Reading antibody changes against a DUF5405 protein

The target is a DUF5405 family protein from Enterobacterales, whose residues appear without a prefix: MRLDIDDRYAITRYKDDYVLNAITSGEHGEPRLAVLAIYQTRVELVSDLLNHATRRAGLADIPALIAETQRLAELCQRAFALPTL

The starting antibody Fv, numbered sequentially along its heavy (H:) and light (L:) chains, is: VH: EVQLVESGGGLVQPGGSLRLSCAASGFTFSRRAMTWVRQAPGKGLEWIGYIDILNGETYYASWAKSRSTISRDTSKNTVYLQMGSLRAEDMAVYYCARHHEGVATYIDAWGQGTTVTVSS VL: AIRMTQSPSSFSASTGDRVTITCQASESIGDDLSWYQQKPGKAPKLLIYYANRLQSGVPSRFSGSGSGTDFTLTISSLQPEDFATYYCAQFDEFSSFRTVFGGGTKVEIK

Folding the sequences together gives this model.
């Protein structure tokens, strides 16, 4: 089962663990998933997704950083509300 | 106690191949990613490739891609490096290394290395 | 790919000295920088992660600073066991999963 958060991240499961994936292009342009990290809890995954998404953001634009964090948090909330996770 | 133990080094002939193993213990192997790094005598550290243990997905330095294979056996907690078409510049200490958990990770553990010597 | 440039390549120092080593990335890497210590004949050892976080068990005389492109490792009072080669490294968690090492800085006894 795969749930896309946006065009950059997808969540998959492996047994009882949550897998955070980056959505990337393969060697021939095909879409693929690259495993970023594996977590026992949803909270750990969401925390690291937000960190990864904003890690390289410039600190001079705090309002933009907050807006992106809020946007991604809302998308994660919506994704985890689906019964298939 | 976290341990990474490389083995399989030794003397090889030019044009030959190496097969290295890295036995891991003291942590949940399947949740980590691993990297091979080498160091030629008197030189710096050189990244060879990376493997995500869960899916076995691999990524390589451009110079290594055509002649290297990194793999894992989760039942043995072991990562492997195979490299063919060896040359004098491949003479080095080969390290396996573990990435820290979570995203944006760094190497947080190293094995002691195994030495590969290429005869002339 | 990102290039990491360390300076100096080597230098001599005495015990008790304050030592500063620099690392420069060819483009901004935020705080995605780690520092490693390697003694002759030994494997590297993690000192600093995320530019300025001290790894558990590493003495407090080690510190890291910087963000973006310019990073510094400082040893506040050099001890005999600190004569070693130091490497900075960057990991690309976004696409290539490559680790890029700096060329190393050898700290020698004066």
């Amino acid at each position: 089962m795969r749930l896309d958060i946006d065009d950059r991240y997808a969540i998959t499961r492996y047994k009882d663990d949550y897998v955070l994936n980056a959505i990337t292009s393969g060697e021939h342009g095909e879409p693929r998933l690259a495993v970023l990290a594996i977590y026992q809890t949803r909270v750990e995954l969401v925390s690291d997704l937000l960190n990864h998404a904003t890690r390289r953001a410039g600190l001079a634009d705090i309002p933009a950083l907050i807006a992106e964090t809020q946007r991604l948090a809302e998308l994660c909330q919506r994704a985890f509300a689906l019964p298939t996770l | 106690e976290v341990q990474l133990v490389e083995s399989g080094g030794g003397l090889v002939q030019p044009g030959g191949s190496l097969r290295l193993s890295c036995a891991a213990s003291g942590f949940t192997f399947s949740r980590r990613a691993m990297t091979w790094v080498r160091q030629a005598p008197g030189k710096g550290l050189e990244w060879i490739g990376y493997i995500d243990i869960l899916n076995g997905e691999t990524y390589y330095a451009s110079w290594a891609k055509s002649r290297s294979t990194i793999s894992r056996d989760t039942s043995k907690n072991t990562v492997y490096l195979q490299m063919g078409s060896l040359r004098a510049e491949d003479m080095a200490v080969y390290y396996c290394a573990r990435h820290h958990e979570g995203v944006a990770t760094y190497i947080d553990a190293w094995g002691q290395g195994t030495t590969v010597t290429v005869s002339s | 790919a990102i290039r990491m440039t360390q300076s100096p390549s080597s230098f001599s120092a005495s015990t008790g000295d304050r030592v500063t080593i620099t690392c420069q990335a060819s483009e901004s890497i935020g705080d995605d920088l780690s520092w490693y210590q390697q003694k002759p004949g030994k494997a590297p050892k993690l000192l600093i992660y995320y530019a300025n976080r001290l790894q558990s068990g590493v003495p407090s005389r080690f510190s890291g600073s910087g963000s973006g492109t310019d990073f510094t490792l400082t040893i506040s009072s050099l001890q005999p066991e600190d004569f070693a080669t130091y490497y900075c490294a960057q990991f690309d968690e976004f696409s290539s999963f490559r680790t890029v090492f700096g060329g190393g800085t050898k700290v020698e006894i004066k």

All structures and binding outcomes here are computed predictions, and none has been measured.

1. H:V103 in CDR-H3 lies against the target's helical D48 and H52, with a backbone hydrogen bond to D48, while L:E93 in CDR-L3 contacts H52 and forms a salt bridge with R55. What do H:V103R and L:E93Q do? Predicted affinity falls steeply, and no reliable binding pose emerges. Arginine may crowd the valine's site, and glutamine gives up the charge that complements R55.

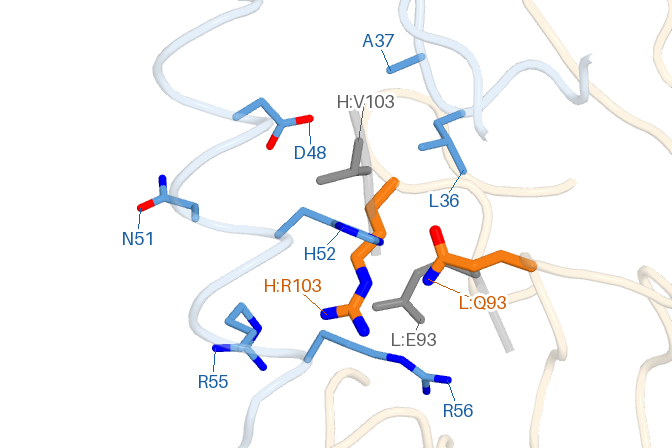
H:V103R and L:E93Q are shown near D48, H52 and R55, with old side chains gray, new ones orange and target residues blue. Each close-up shows one of several predicted models, with close polar atoms joined by dashes; the text counts only contacts that most of the models share.

2. L:D32 in CDR-L1 pairs with R55 and R56, and L:F97 in CDR-L3 rests on the strand residues A34 and L36. How do L:D32G and L:F97I fare? The pair ranks worse than the baseline. Glycine makes no lasting contact, isoleucine only grazes T24 and A34, and the antibody shifts, breaking the L:E93 salt bridge to R55. New heavy-chain contacts apparently cannot make up for these losses.

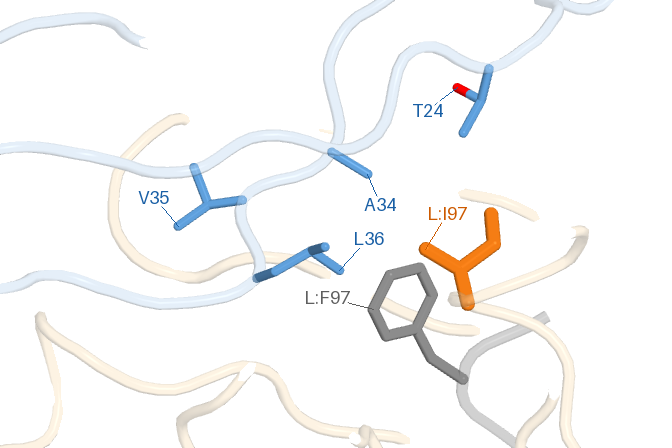
L:F97I is shown with T24, A34, V35 and L36.

3. H:Y59 in CDR-H2 only brushes A34, as L:G30 in CDR-L1 does R56. What follows from H:Y59V and L:G30A? The variant underperforms badly in silico and cannot be placed on the target with confidence. Such faint contacts do not explain this, though a disturbed loop shape is possible.

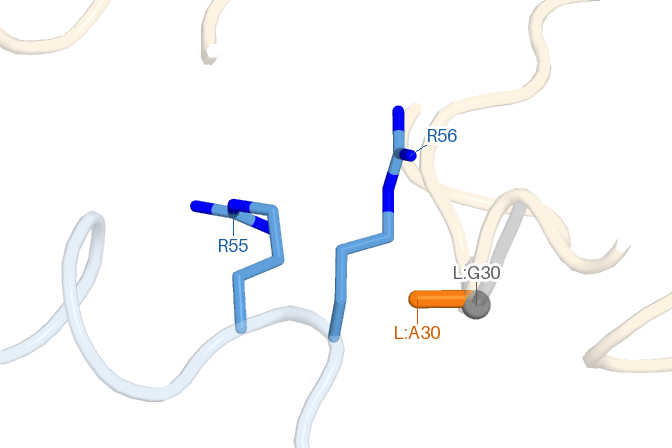
L:G30A is shown with R55 and R56.

4. H:R31 in CDR-H1 forms a salt bridge with D17 and touches Q40, while L:F94 in CDR-L3 lies against H52 and R56. How does the design respond to H:R31W and L:F94A? The predicted effect is strongly negative, leaving no trustworthy pose. Tryptophan cannot match the charge of D17, and alanine removes a broad aromatic surface, so either change could be responsible.

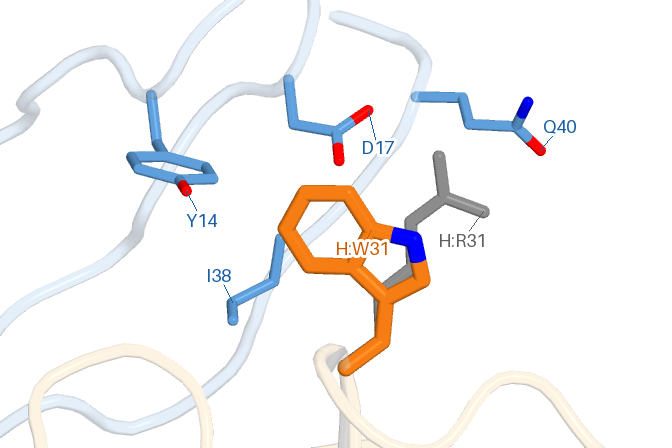
H:R31W is shown with Y14, D17, I38 and Q40.

5. H:E57 in CDR-H2 pairs with R32, and H:A104 in CDR-H3 touches R55. Where do H:E57D and H:A104R leave the design? It ranks better and becomes the baseline. The shorter acid keeps its bridge to R32, while arginine reaches V35 and L36 and makes a backbone-to-backbone hydrogen bond with L36. That hold on the strand may outweigh the loss of the salt bridge between L:D32 and R56.

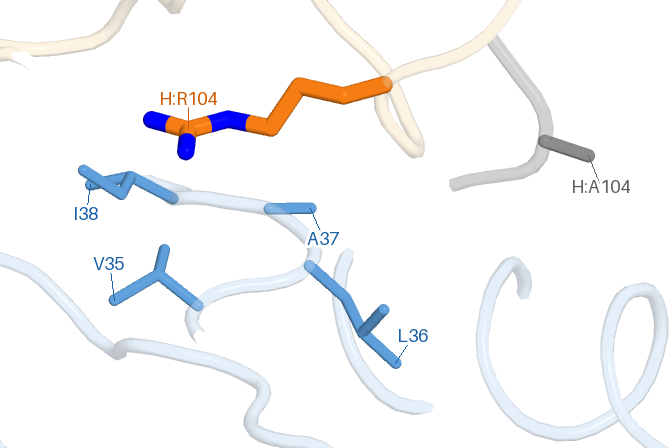
H:A104R is shown with V35, L36, A37 and I38.

6. In CDR-H2, H:Y50 skims V35, and H:L54 sits in the hydrophobic patch of Y14, V19 and I38. What comes of H:Y50I and H:L54F? The modelled interaction gets much weaker. Phenylalanine keeps the leucine's partners and adds V35, while isoleucine has no stable contact. The contacts give no clear cause, but the ring may fit poorly, or the tyrosine may have supported neighbouring loops.

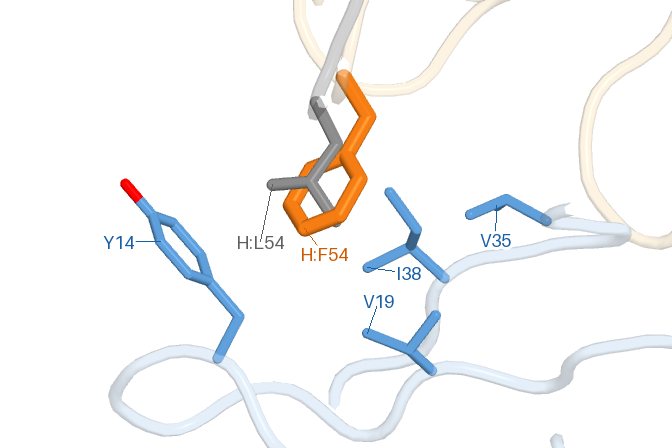
H:L54F is shown with Y14, V19, V35 and I38.

7. H:D52 in CDR-H2 rests against V35, and H:R104 holds V35 and L36. What happens with H:D52R and H:R104I? Predicted affinity rises, and both changes enter the baseline. H:R52 keeps the V35 contact and hydrogen bonds to the L36 backbone, while H:I104 lies against H52 and R55. H:V103 gains contact with L36 and recovers its bond to D48, although L:E93 loses its bridge to R55. The benefit may come from holding strand and helix together.

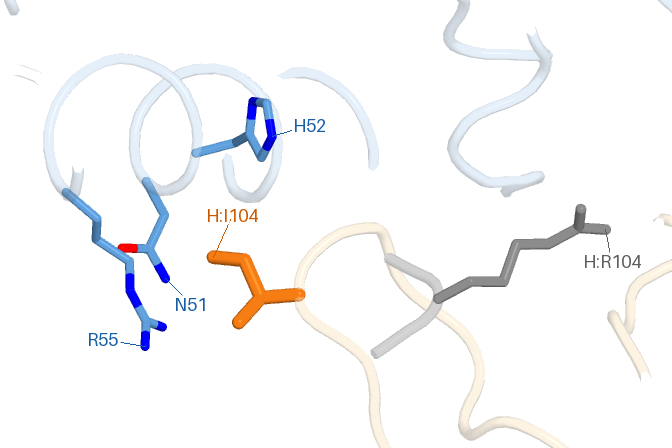
H:R104I is shown with N51, H52 and R55.

8. H:V103 now nestles among L36, D48 and H52, and L:F97 covers A34 and L36. What is the effect of H:V103T and L:F97L? The design ranks far worse, with no dependable pose. Both changes look conservative, but threonine brings a hydroxyl into a partly hydrophobic site and leucine lacks the flat ring. Together they may loosen the packing around L36.

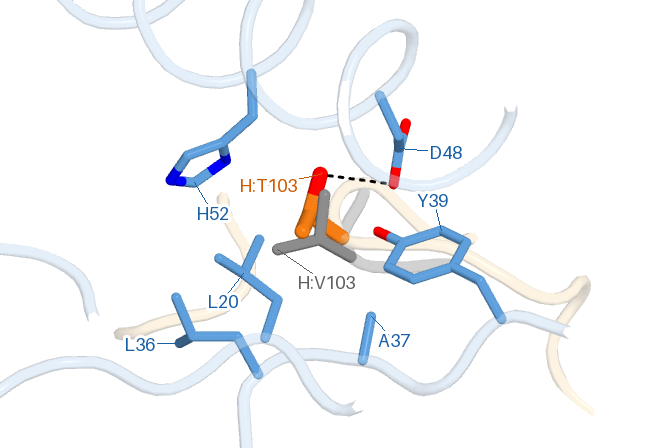
H:V103T is shown with L36, Y39, D48 and H52.

9. H:Y59 lightly touches R32 and A34, while L:I29 in CDR-L1 has no consistent target contact. How do H:Y59H and L:I29N compare with the baseline? They underperform by a wide margin in silico, and the binding pose becomes uncertain. Direct contacts offer little explanation, though a polar asparagine might unsettle a loop that isoleucine supports from within.

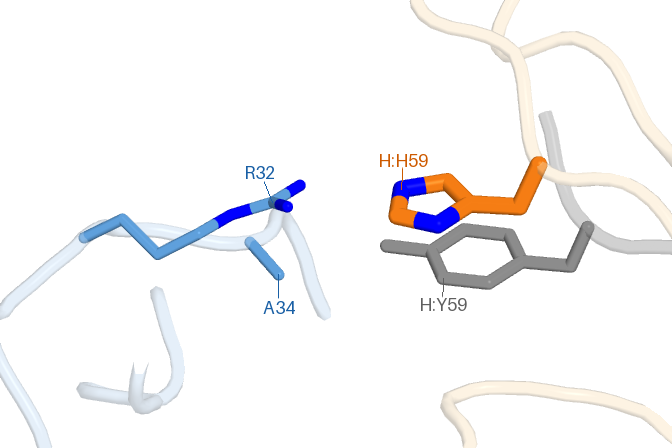
H:Y59H is shown with R32 and A34.

10. H:Y59 still skirts R32 and A34, and L:E93 now touches H52 and pairs with R56. What do H:Y59S and L:E93Y bring? Predicted affinity is about unchanged, so the baseline stays. Serine falls out of contact, while the new tyrosine lies against H52 and R55 and hydrogen bonds to both. These gains may offset the missing salt bridge and the contacts lost between H:I104 and H52 and between L:F97 and A34.

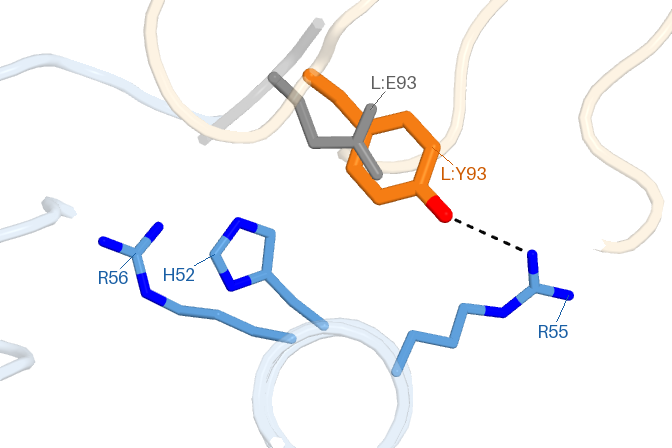
L:E93Y is shown with H52, R55 and R56.

11. H:R31 pairs with D17 and touches Q40, while L:D32 pairs with R56. How do H:R31E and L:D32N play out? The modelled interaction weakens sharply, and no convincing pose remains. Glutamate would face the like-charged D17, and asparagine cannot form a salt bridge, so lost charge complementarity is a likely cause.

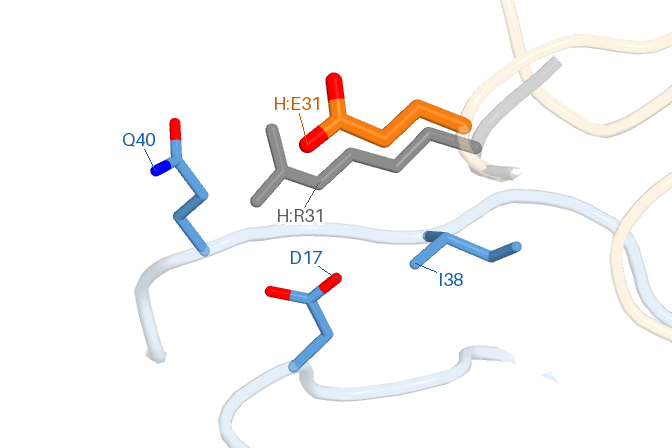
H:R31E is shown with D17, I38 and Q40.

12. In CDR-H3, H:I104 contacts H52 and R55, while H:T105 makes no regular contact. What results from H:I104R and H:T105S? The pair outperforms the baseline in silico and replaces it. Arginine lies against R55 despite their shared charge, serine stays off the target, and L:E93 regains its bridge to R55. Nearby acids may make the paired arginines tolerable, but neither change can be credited alone.

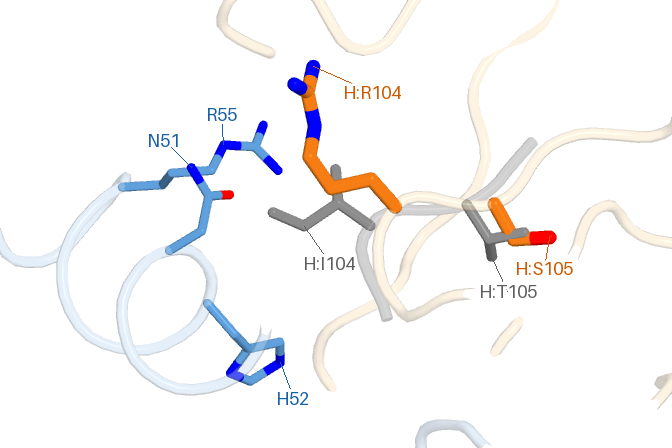
H:I104R and H:T105S are shown with N51, H52 and R55.

13. H:Y59 remains on the fringe of R32 and A34, and L:F97 rests on L36. What do H:Y59D and L:F97L do to the prediction? The effect is negative. Neither new residue keeps a target contact, H:D57 loses its bridge to R32, and L:E93 no longer lies against H52. H:R31 and H:R52 pick up strand contacts, but these seem too little to compensate.

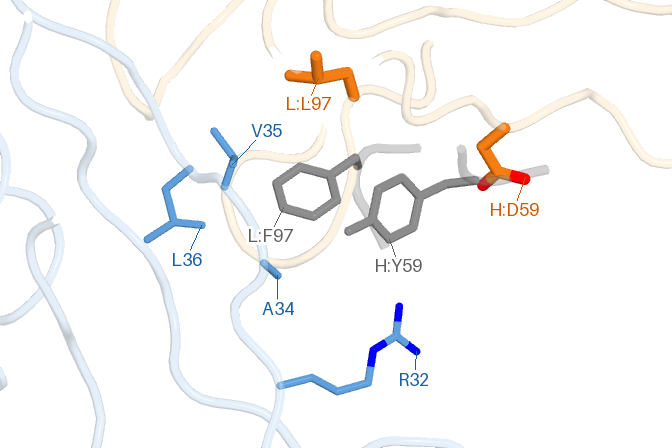
L:F97L and H:Y59D are shown with R32, A34, V35 and L36.

14. H:R52 touches V35 and bonds to the L36 backbone, while L:E93 engages H52 and R55. How do H:R52I and L:E93G rank? They rank far worse. Isoleucine keeps V35 but loses the hydrogen bond, and glycine merely grazes L36. The H:D57 bridge to R32 breaks, and CDR-H3 trades contacts with H52 and R55 for others with Y39 and D48, bringing H:E101 near the like-charged E44. Losing polar anchors on both strand and helix probably underlies the drop.

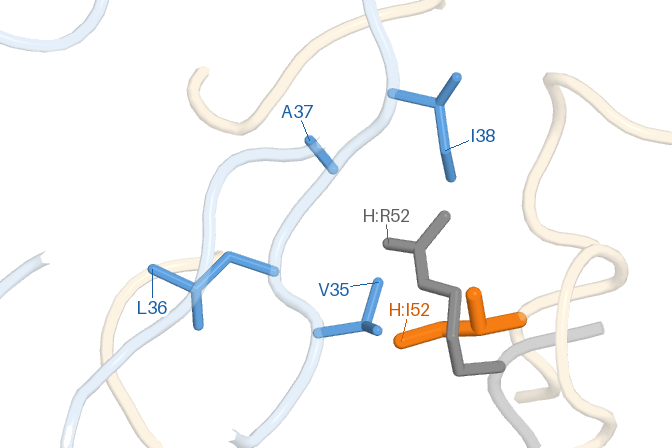
H:R52I is shown with V35, L36, A37 and I38.

15. H:S30 in CDR-H1 is in faint contact with Y14 and I38, as is L:S28 in CDR-L1 with R56. What is the outcome of H:S30D and L:S28R? The predicted effect is roughly neutral, and neither is carried forward. Aspartate touches and hydrogen bonds to Y14 and forms a salt bridge with K15, while arginine finds no lasting partner. Exposed polar contacts may add little, or the two changes may cancel.

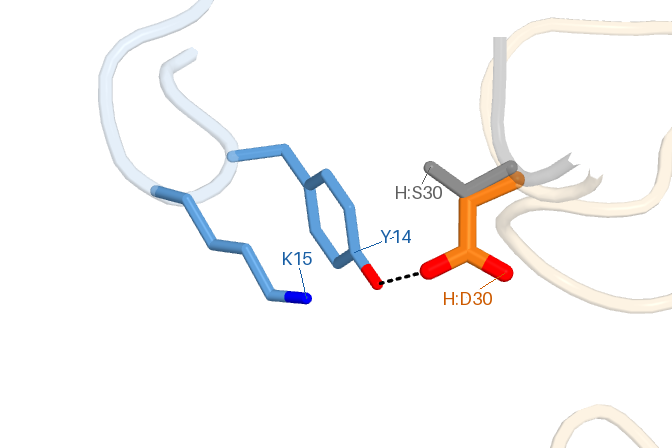
H:S30D is shown with Y14 and K15.

16. H:R31 contacts D17 and Q40, and H:G102 in CDR-H3 passes close to L36, A37, Y39 and D48. What follows from H:R31N and H:G102A? Predicted affinity drops a long way. Asparagine touches I38 and hydrogen bonds to D17, but the salt bridge is gone, and alanine makes only slight contacts. The missing charge may be to blame, or the added methyl may strain the loop.

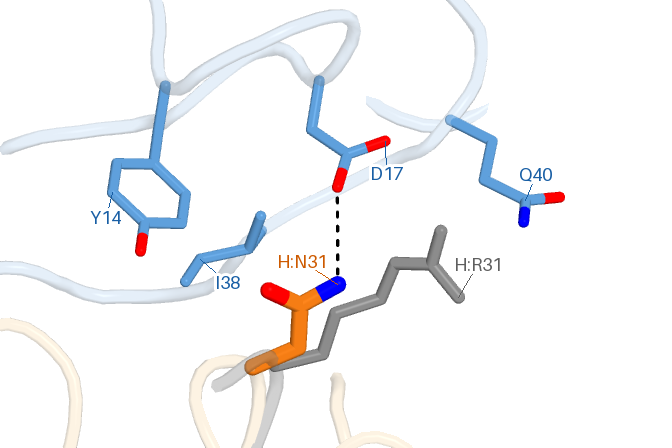
H:R31N is shown with Y14, D17, I38 and Q40.

The best design overall comes from round 12. It differs from the start by H:D52R, H:E57D, H:A104R and H:T105S, ranks far better in silico, and has a confidently modelled interface.

Its sequence is: VH: EVQLVESGGGLVQPGGSLRLSCAASGFTFSRRAMTWVRQAPGKGLEWIGYIRILNGDTYYASWAKSRSTISRDTSKNTVYLQMGSLRAEDMAVYYCARHHEGVRSYIDAWGQGTTVTVSS VL: AIRMTQSPSSFSASTGDRVTITCQASESIGDDLSWYQQKPGKAPKLLIYYANRLQSGVPSRFSGSGSGTDFTLTISSLQPEDFATYYCAQFDEFSSFRTVFGGGTKVEIK

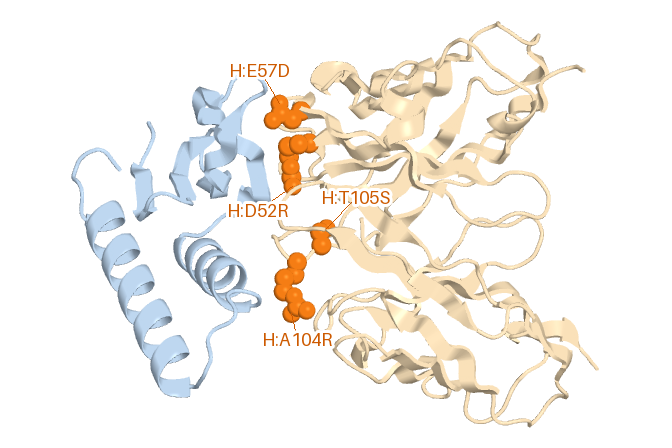
The final complex is shown with the target pale blue, the binder pale orange and side chains that differ from the start as orange spheres.

Because changes came in pairs, the preferences at single positions are inferences. Along the target's strands, the predictions favor a positive H:R31 facing D17, an acid at H:57 facing R32, and H:R52 bonding to the L36 backbone. They also favor hydrophobic packing, with H:L54 on Y14, V19 and I38, the ring of L:F97 on L36, and a compact H:V103 between L36 and the helix.

Around the helix and adjoining loop, they favor the acids L:D32 and L:E93 beside R55 and R56, and the aromatic L:F94 against H52 and R56. Tyrosine at L:93 appears tolerable alongside H:Y59S. Position H:104 accepts isoleucine or arginine, depending on the accompanying changes.

The predictions argue against removing the charge at H:31 or L:32, making H:103 polar, or taking away the rings at L:94 and L:97, since every such variant ranks worse. They also suggest care with H:Y50, H:G102, L:I29 and L:G30, which barely meet the target yet feature in large losses, perhaps because they shape the loops that do.